Interviewer: The target is Photosystem I reaction center subunit IV from Prochlorococcus marinus: MAISKGDKVRIRREESYWHNEVGTVASVDTTGKYGVLVRFEKTNYFGMQGTDNGNLTNSFAESELDRA

The starting antibody Fv, numbered sequentially along its heavy (HC) and light (LC) chains, is: VH: QVQLVESGGGVVRPGRSLRLSCAASGFTVRSSGLNWVRQAPGKGLEWVAYIRSDSGEKYYRDSVKGRFTISRDDSKNTLYLQMNSLRTEDTAVYYCARFQFIPNPSSGEEFQEAVWGLGTTVTVSS VL: DIVMTQSPLSLSVTPGEPASISCRSSQSLGDSISSKNVDWYLQKPGHSPQLLIYLVRIRASGVPDRFSGSGSGTEYTLKISRVEAEDVGVYYCMQELNNRATFGQGTKLEIK

Folding the sequences together gives this model.
């Protein structure tokens, strides 16, 4: 089944901060190289200012994602 | 560009106090977690204190807890370290540092940035 | 505080040869499959520290691919596949679990 908004996905990009973590698909853009925008929950990595509010996002290719 | 400039170091006797300042530019101190890290002469790096971004929660290494206070003044865009009851083992160069993870959703790239000041020297001696 | 113990504390390397620096933590630093709380810094002589590796294995921007990091649990390693003259300095591991940071003692790398 195609990946769609709201799906839970596990990150398989080995060099990603979120490698093997689960995020939620926020949007899918079929025109982009990394067309799947995924949202993650806050972490306790204290160098990550952007996680203080509980959300970070990045974009991934479908081939980098597994259904969780 | 992000920049951190420390000041307020000096030579003091044990038991005295100093306040260090770290002037930030290129970002607001409220929007970023900030650290103090020190380095005694000829020794390694030693983390001292951390203040979380807008929450303001504060964390200290055990050896300075109760003596040092990290703080910030959003109106002056400045980080502080109030150092009380100074000891000779507190002698060091004190660095202000910002560690930040930065994803780029447009490219998918991810990186961490670390910005350090040049340091300010504190000497505690009799 | 979590103690980070580096070995060796000093390294003398012939240019073009590999180098390996290890760091052991006093407790496990992994609490999930994706939580990775170890970074590596290089402090070149006369300079502030610079980030080399974060999240155990990810190279910081502009860091050559001859640098690599690995590890889990209590054991972490920085490798340099072919040491160059510009690699001289002191290398530190740092853990940052639970909003507290600890550096290793440092490993001085020199060219033989």

Designer: All structures and outcomes here are computed predictions, with no measurements behind them.

Interviewer: What does the first step, HC Gly108Tyr in CDR-H3, do?

Designer: The modelled interaction stays about the same, so the parent stands. Glycine's backbone hydrogen bonds to target Arg13, Asn58 and Ser59 disappear as the pose shifts. Tyrosine perhaps compensates by resting against target Arg13 and Tyr34 and hydrogen-bonding to Glu15.

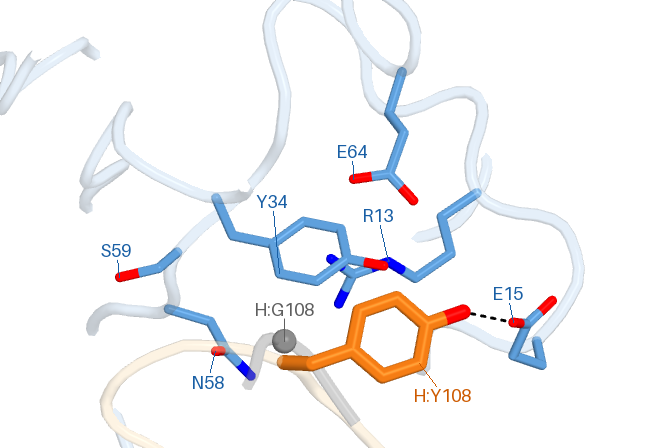
HC Gly108Tyr, with the old residue gray, the new orange, and target Arg13, Glu15, Tyr34, Asn58, Ser59 and Glu64 blue. Only one of the repeated predictions is pictured each time, with dashes for its possible hydrogen bonds; the discussion ignores those that don't recur across predictions.

Interviewer: And LC Asn98Ser, in CDR-L3?

Designer: Predicted strength hardly moves, and the mutation is dropped. Asparagine has no stable target partner, while serine only grazes target Gly47 and Met48.

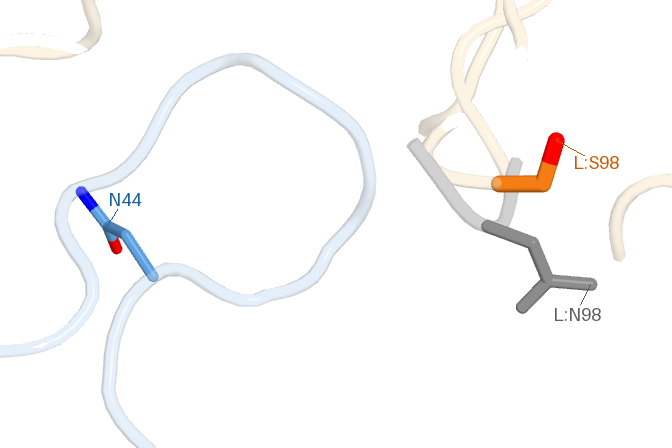
LC Asn98Ser with target Asn44.

Interviewer: What about HC Asp54Arg in CDR-H2 together with HC Pro105Tyr in CDR-H3?

Designer: The modelled interaction is comparable, so neither is kept. Arginine replaces a like-charge encounter with target Asp52 by a salt bridge. Tyrosine extends proline's contact with target Asn58 to Leu37 and Thr57, but loses the backbone bond to Ser59. HC Arg52 also loses its salt bridge and packing on target Trp18 thins, possibly cancelling the gains.

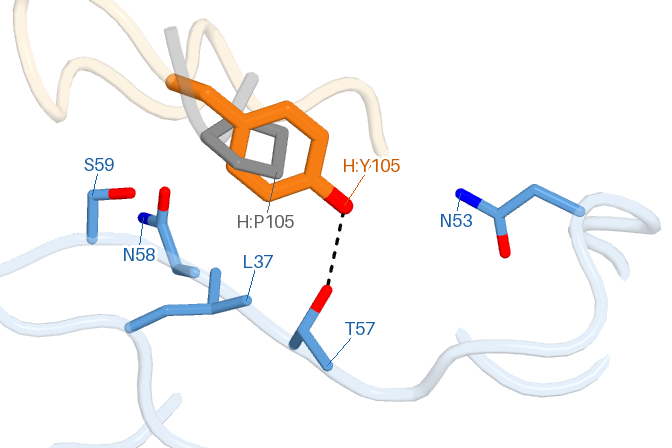
HC Pro105Tyr with target Leu37, Asn53, Thr57, Asn58 and Ser59.

Interviewer: How does HC Arg52Tyr, in CDR-H2, fare?

Designer: It is predicted to bind much like the parent, which stays. Arginine's salt bridge to target Asp52 gives way, in a shifted pose, to tyrosine lying against target Lys42 and hydrogen-bonding to the Thr43 backbone.

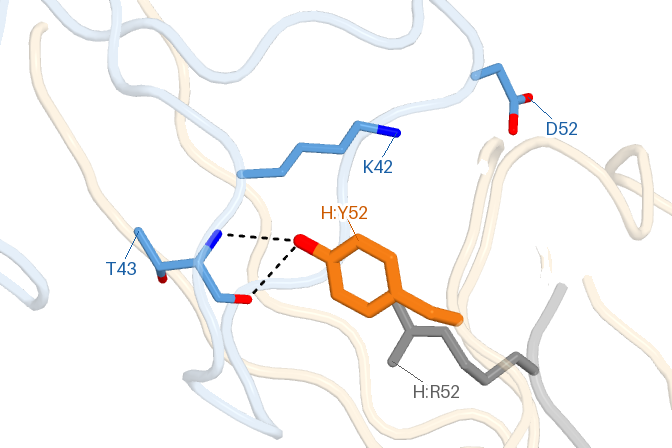
HC Arg52Tyr with target Lys42, Thr43 and Asp52.

Interviewer: What follows from HC Arg98Tyr plus HC Pro105Leu, both in CDR-H3?

Designer: The modelled interaction gets weaker, and both are discarded. In the parent, the arginine makes no lasting target contact, while the proline meets target Asn58 and bonds through its backbone to Ser59. The new pose is too uncertain to interpret, and neither mutation can be blamed alone.

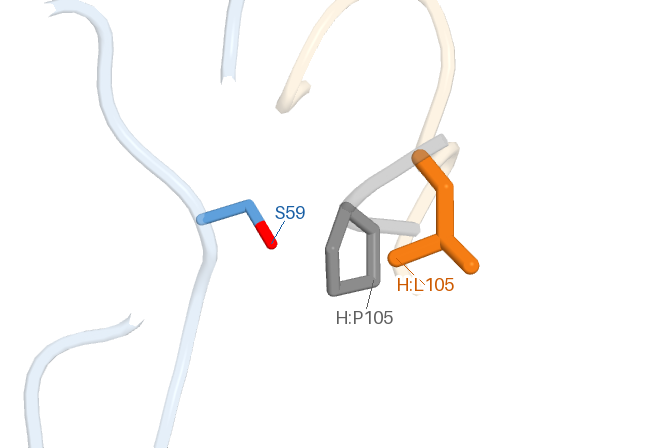
HC Pro105Leu with target Ser59, the old binder overlaid on the new pose.

Interviewer: And LC Leu55Phe, in CDR-L2?

Designer: That makes the modelled interaction slightly stronger, giving a new parent. Both side chains sit against target Tyr17, but an aromatic ring plausibly offers it a broader, flatter surface than leucine does.

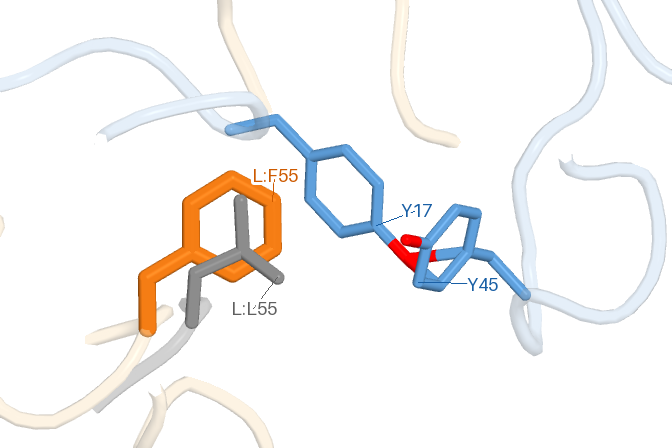
LC Leu55Phe with target Tyr17 and Tyr45.

Interviewer: What does HC Gly33Asn do in CDR-H1?

Designer: The modelled interaction gets stronger, and the mutation carries forward. Glycine has no consistent contact, whereas asparagine hydrogen-bonds to the backbone of target Met48 and Gly50, which may help secure that loop. Elsewhere, LC Phe55 reaches target Gln49, and LC Arg57 engages target Ser16 and His19.

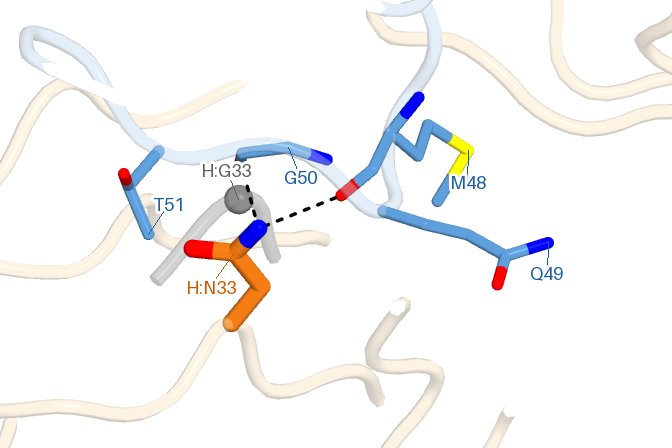
HC Gly33Asn with target Met48, Gln49, Gly50 and Thr51.

Interviewer: How about HC Ser106Gly, in CDR-H3?

Designer: Predicted binding is level, so serine remains. It only brushes target Ser59, and glycine gains a backbone hydrogen bond there. However, HC Pro105 loses its bond to the same residue, suggesting an even trade.

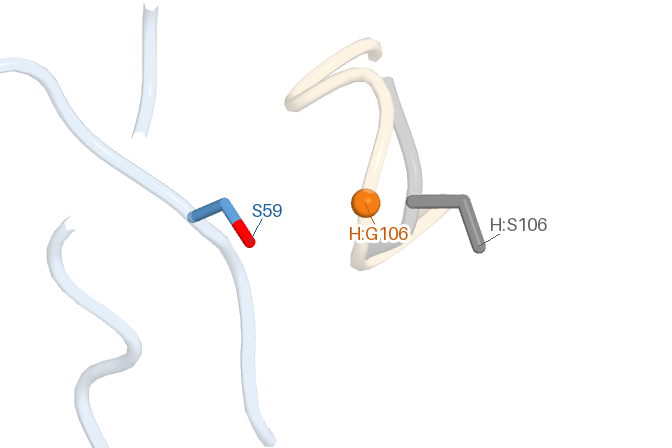
HC Ser106Gly with target Ser59.

Interviewer: And HC Glu109Ser, in the same loop?

Designer: A weaker modelled interaction results, so glutamate stays. Either residue makes only glancing contact with target Asn58. LC Arg57 lets go of target His19, but other contacts form, leaving no clear explanation.

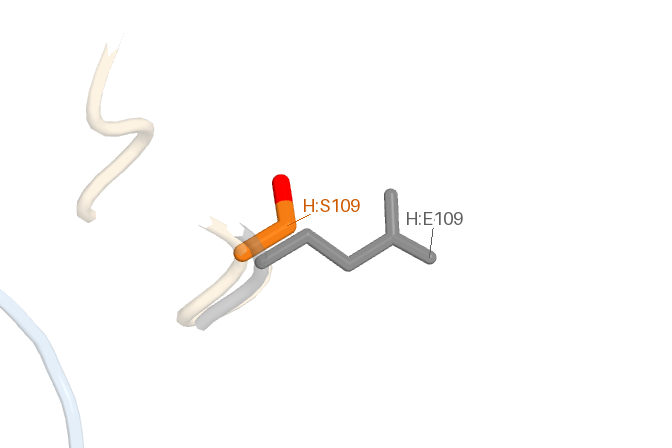
HC Glu109Ser, with no target residue near enough to draw.

Interviewer: What happens with HC Phe101Tyr, also in CDR-H3?

Designer: The modelled interaction weakens, and the parent keeps phenylalanine, which lies against target Tyr17, Trp18 and Gln49. Tyrosine adds a hydrogen bond to the target's Tyr17 backbone and touches Asn44, but leaves Trp18, as do HC Pro103 and HC Glu110. Accommodating the hydroxyl may disturb this aromatic cluster.

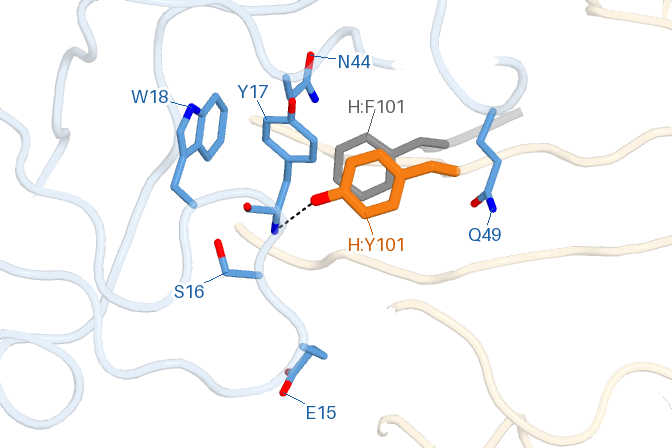
HC Phe101Tyr with target Glu15, Ser16, Tyr17, Trp18, Asn44 and Gln49.

Interviewer: And HC Gly108Glu, further along that loop?

Designer: The modelled interaction becomes far weaker, so glycine stays, with its backbone bonds to target Arg13, Asn58 and Ser59. No reliable pose emerges for glutamate. Since tyrosine is tolerated in the first step, bulk alone seems an unlikely cause. Extra negative charge beside HC Glu109 and HC Glu110, possibly near target Glu15, could be responsible.

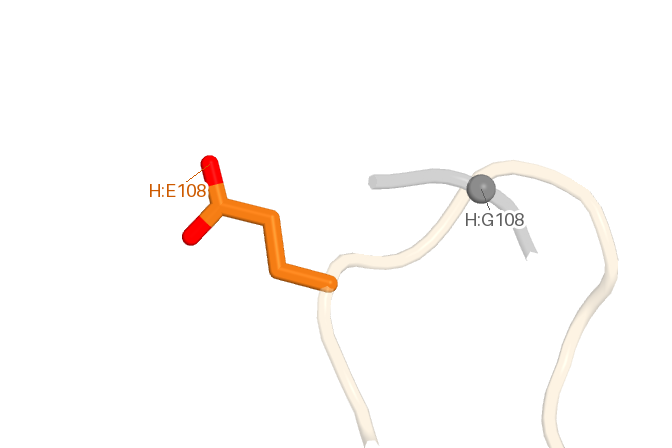
HC Gly108Glu, the old binder overlaid on the new pose, with no target residue close enough to show.

Interviewer: What about HC Pro103Gln, still in CDR-H3?

Designer: Predicted strength is essentially unchanged, and proline is retained. It contacts target Trp18 and Asn55, while glutamine hydrogen-bonds to target Trp18, Asn58 and the backbone of Asn55 and Thr57. Losses may offset this: HC Glu110 leaves target Trp18, and HC Gln112 leaves target Gln49.

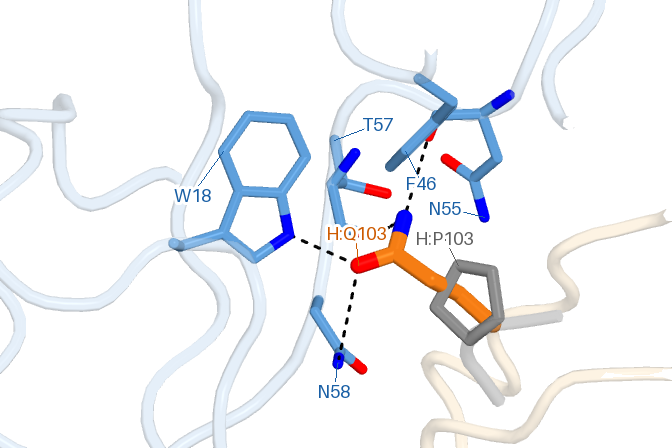
HC Pro103Gln with target Trp18, Phe46, Asn55, Thr57 and Asn58.

Interviewer: How do HC Asn33Gly in CDR-H1 and LC Ser34Gly in CDR-L1 fare together?

Designer: They leave the modelled interaction about even, and neither is adopted. Asparagine's bonds to target Met48 and Gly50 vanish, along with serine's faint touch on target Glu21. The pose shifts and HC Tyr50 engages target Phe46 and Gly47, so the asparagine's benefit may depend on its surroundings.

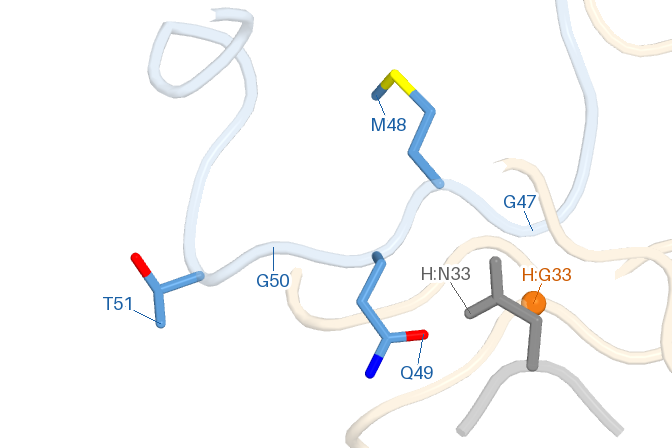
HC Asn33Gly with target Gly47, Met48, Gln49, Gly50 and Thr51.

Interviewer: And HC Asp54His, in CDR-H2?

Designer: There is little difference in predicted binding, so the parent holds. Aspartate scarcely reaches target Asp52, while histidine settles against target Asn53. That may be balanced by HC Glu110 losing its salt bridge to target Arg13.

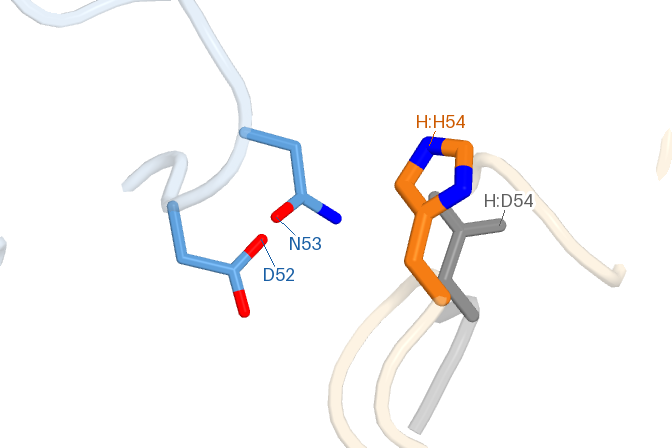
HC Asp54His with target Asp52 and Asn53.

Interviewer: What comes of HC Gln112Tyr in CDR-H3 with LC Asn37His in CDR-L1?

Designer: The modelled interaction strengthens, and both enter the parent. Tyrosine gives up glutamine's hydrogen bond and packing with target Gln49 and finds no regular partner. Histidine nestles against target Tyr17 and Tyr45, whereas asparagine only skims Asn44 and Gly47. The pose moves, bringing HC Tyr50 and HC Phe99 onto target Phe46. Better aromatic packing is a plausible reason, though neither mutation is tested alone.

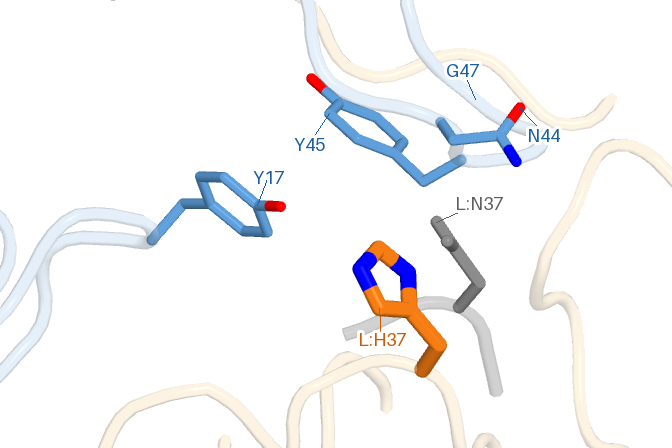
LC Asn37His with target Tyr17, Asn44, Tyr45 and Gly47.

Interviewer: And LC Ser35Asn, in CDR-L1?

Designer: The modelled interaction holds steady, and serine stays. Neither residue engages the target consistently, and contacts elsewhere rearrange without net benefit.

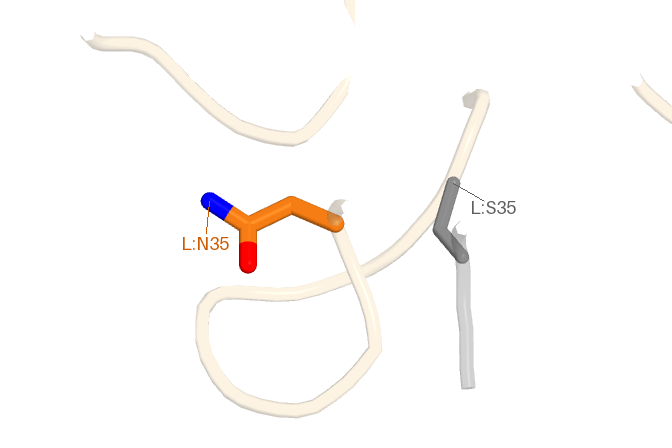
LC Ser35Asn, with no target residue near enough to draw.

Interviewer: Which design comes out best overall?

Designer: The one carrying HC Gly33Asn, HC Gln112Tyr, LC Asn37His and LC Leu55Phe. Its modelled interaction is far stronger than the starting design's, with moderate confidence in the predicted interface. Its sequence is: VH: QVQLVESGGGVVRPGRSLRLSCAASGFTVRSSNLNWVRQAPGKGLEWVAYIRSDSGEKYYRDSVKGRFTISRDDSKNTLYLQMNSLRTEDTAVYYCARFQFIPNPSSGEEFYEAVWGLGTTVTVSS VL: DIVMTQSPLSLSVTPGEPASISCRSSQSLGDSISSKHVDWYLQKPGHSPQLLIYFVRIRASGVPDRFSGSGSGTEYTLKISRVEAEDVGVYYCMQELNNRATFGQGTKLEIK

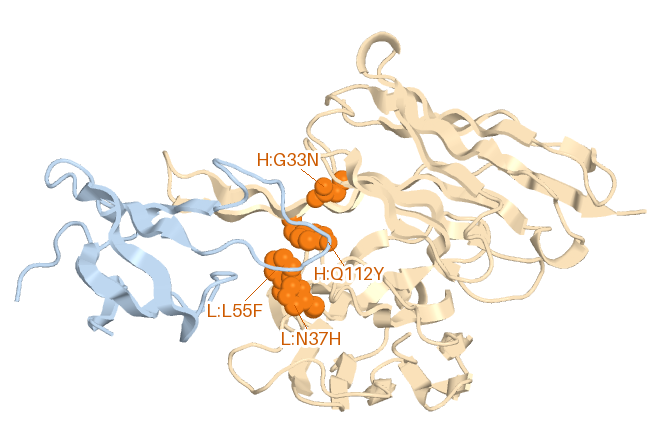
The whole final complex, with the target pale blue, the binder pale orange and side chains that differ from the start as orange spheres.

Interviewer: So what does this target want from a binder?

Designer: The predictions favor rings and nonpolar surfaces against its aromatic loop residues. Target Tyr17 takes HC Phe101, LC His37 and LC Phe55, and target Trp18 takes HC Phe101 and HC Pro103. Target Phe46 is surrounded by HC Tyr50 and Phe99 together with LC Met94, Glu96 and Ala101.

They also favor well-placed polar partners around that core. The amide of HC Asn33 bonds to the target backbone from Phe46 to Met48, and the backbone of HC Gly108 bonds to target Arg13, Asn58 and Ser59. Acidic HC Glu110 pairs with target Arg13, and basic LC Lys36 with target Glu21.

The predictions argue against glutamate at HC 108 above all, and also against tyrosine at HC 101, serine at HC 109, and HC Arg98Tyr combined with HC Pro105Leu. New contacts around target Asp52 and Asn53 bring no predicted gain, so weigh each added contact against those it displaces.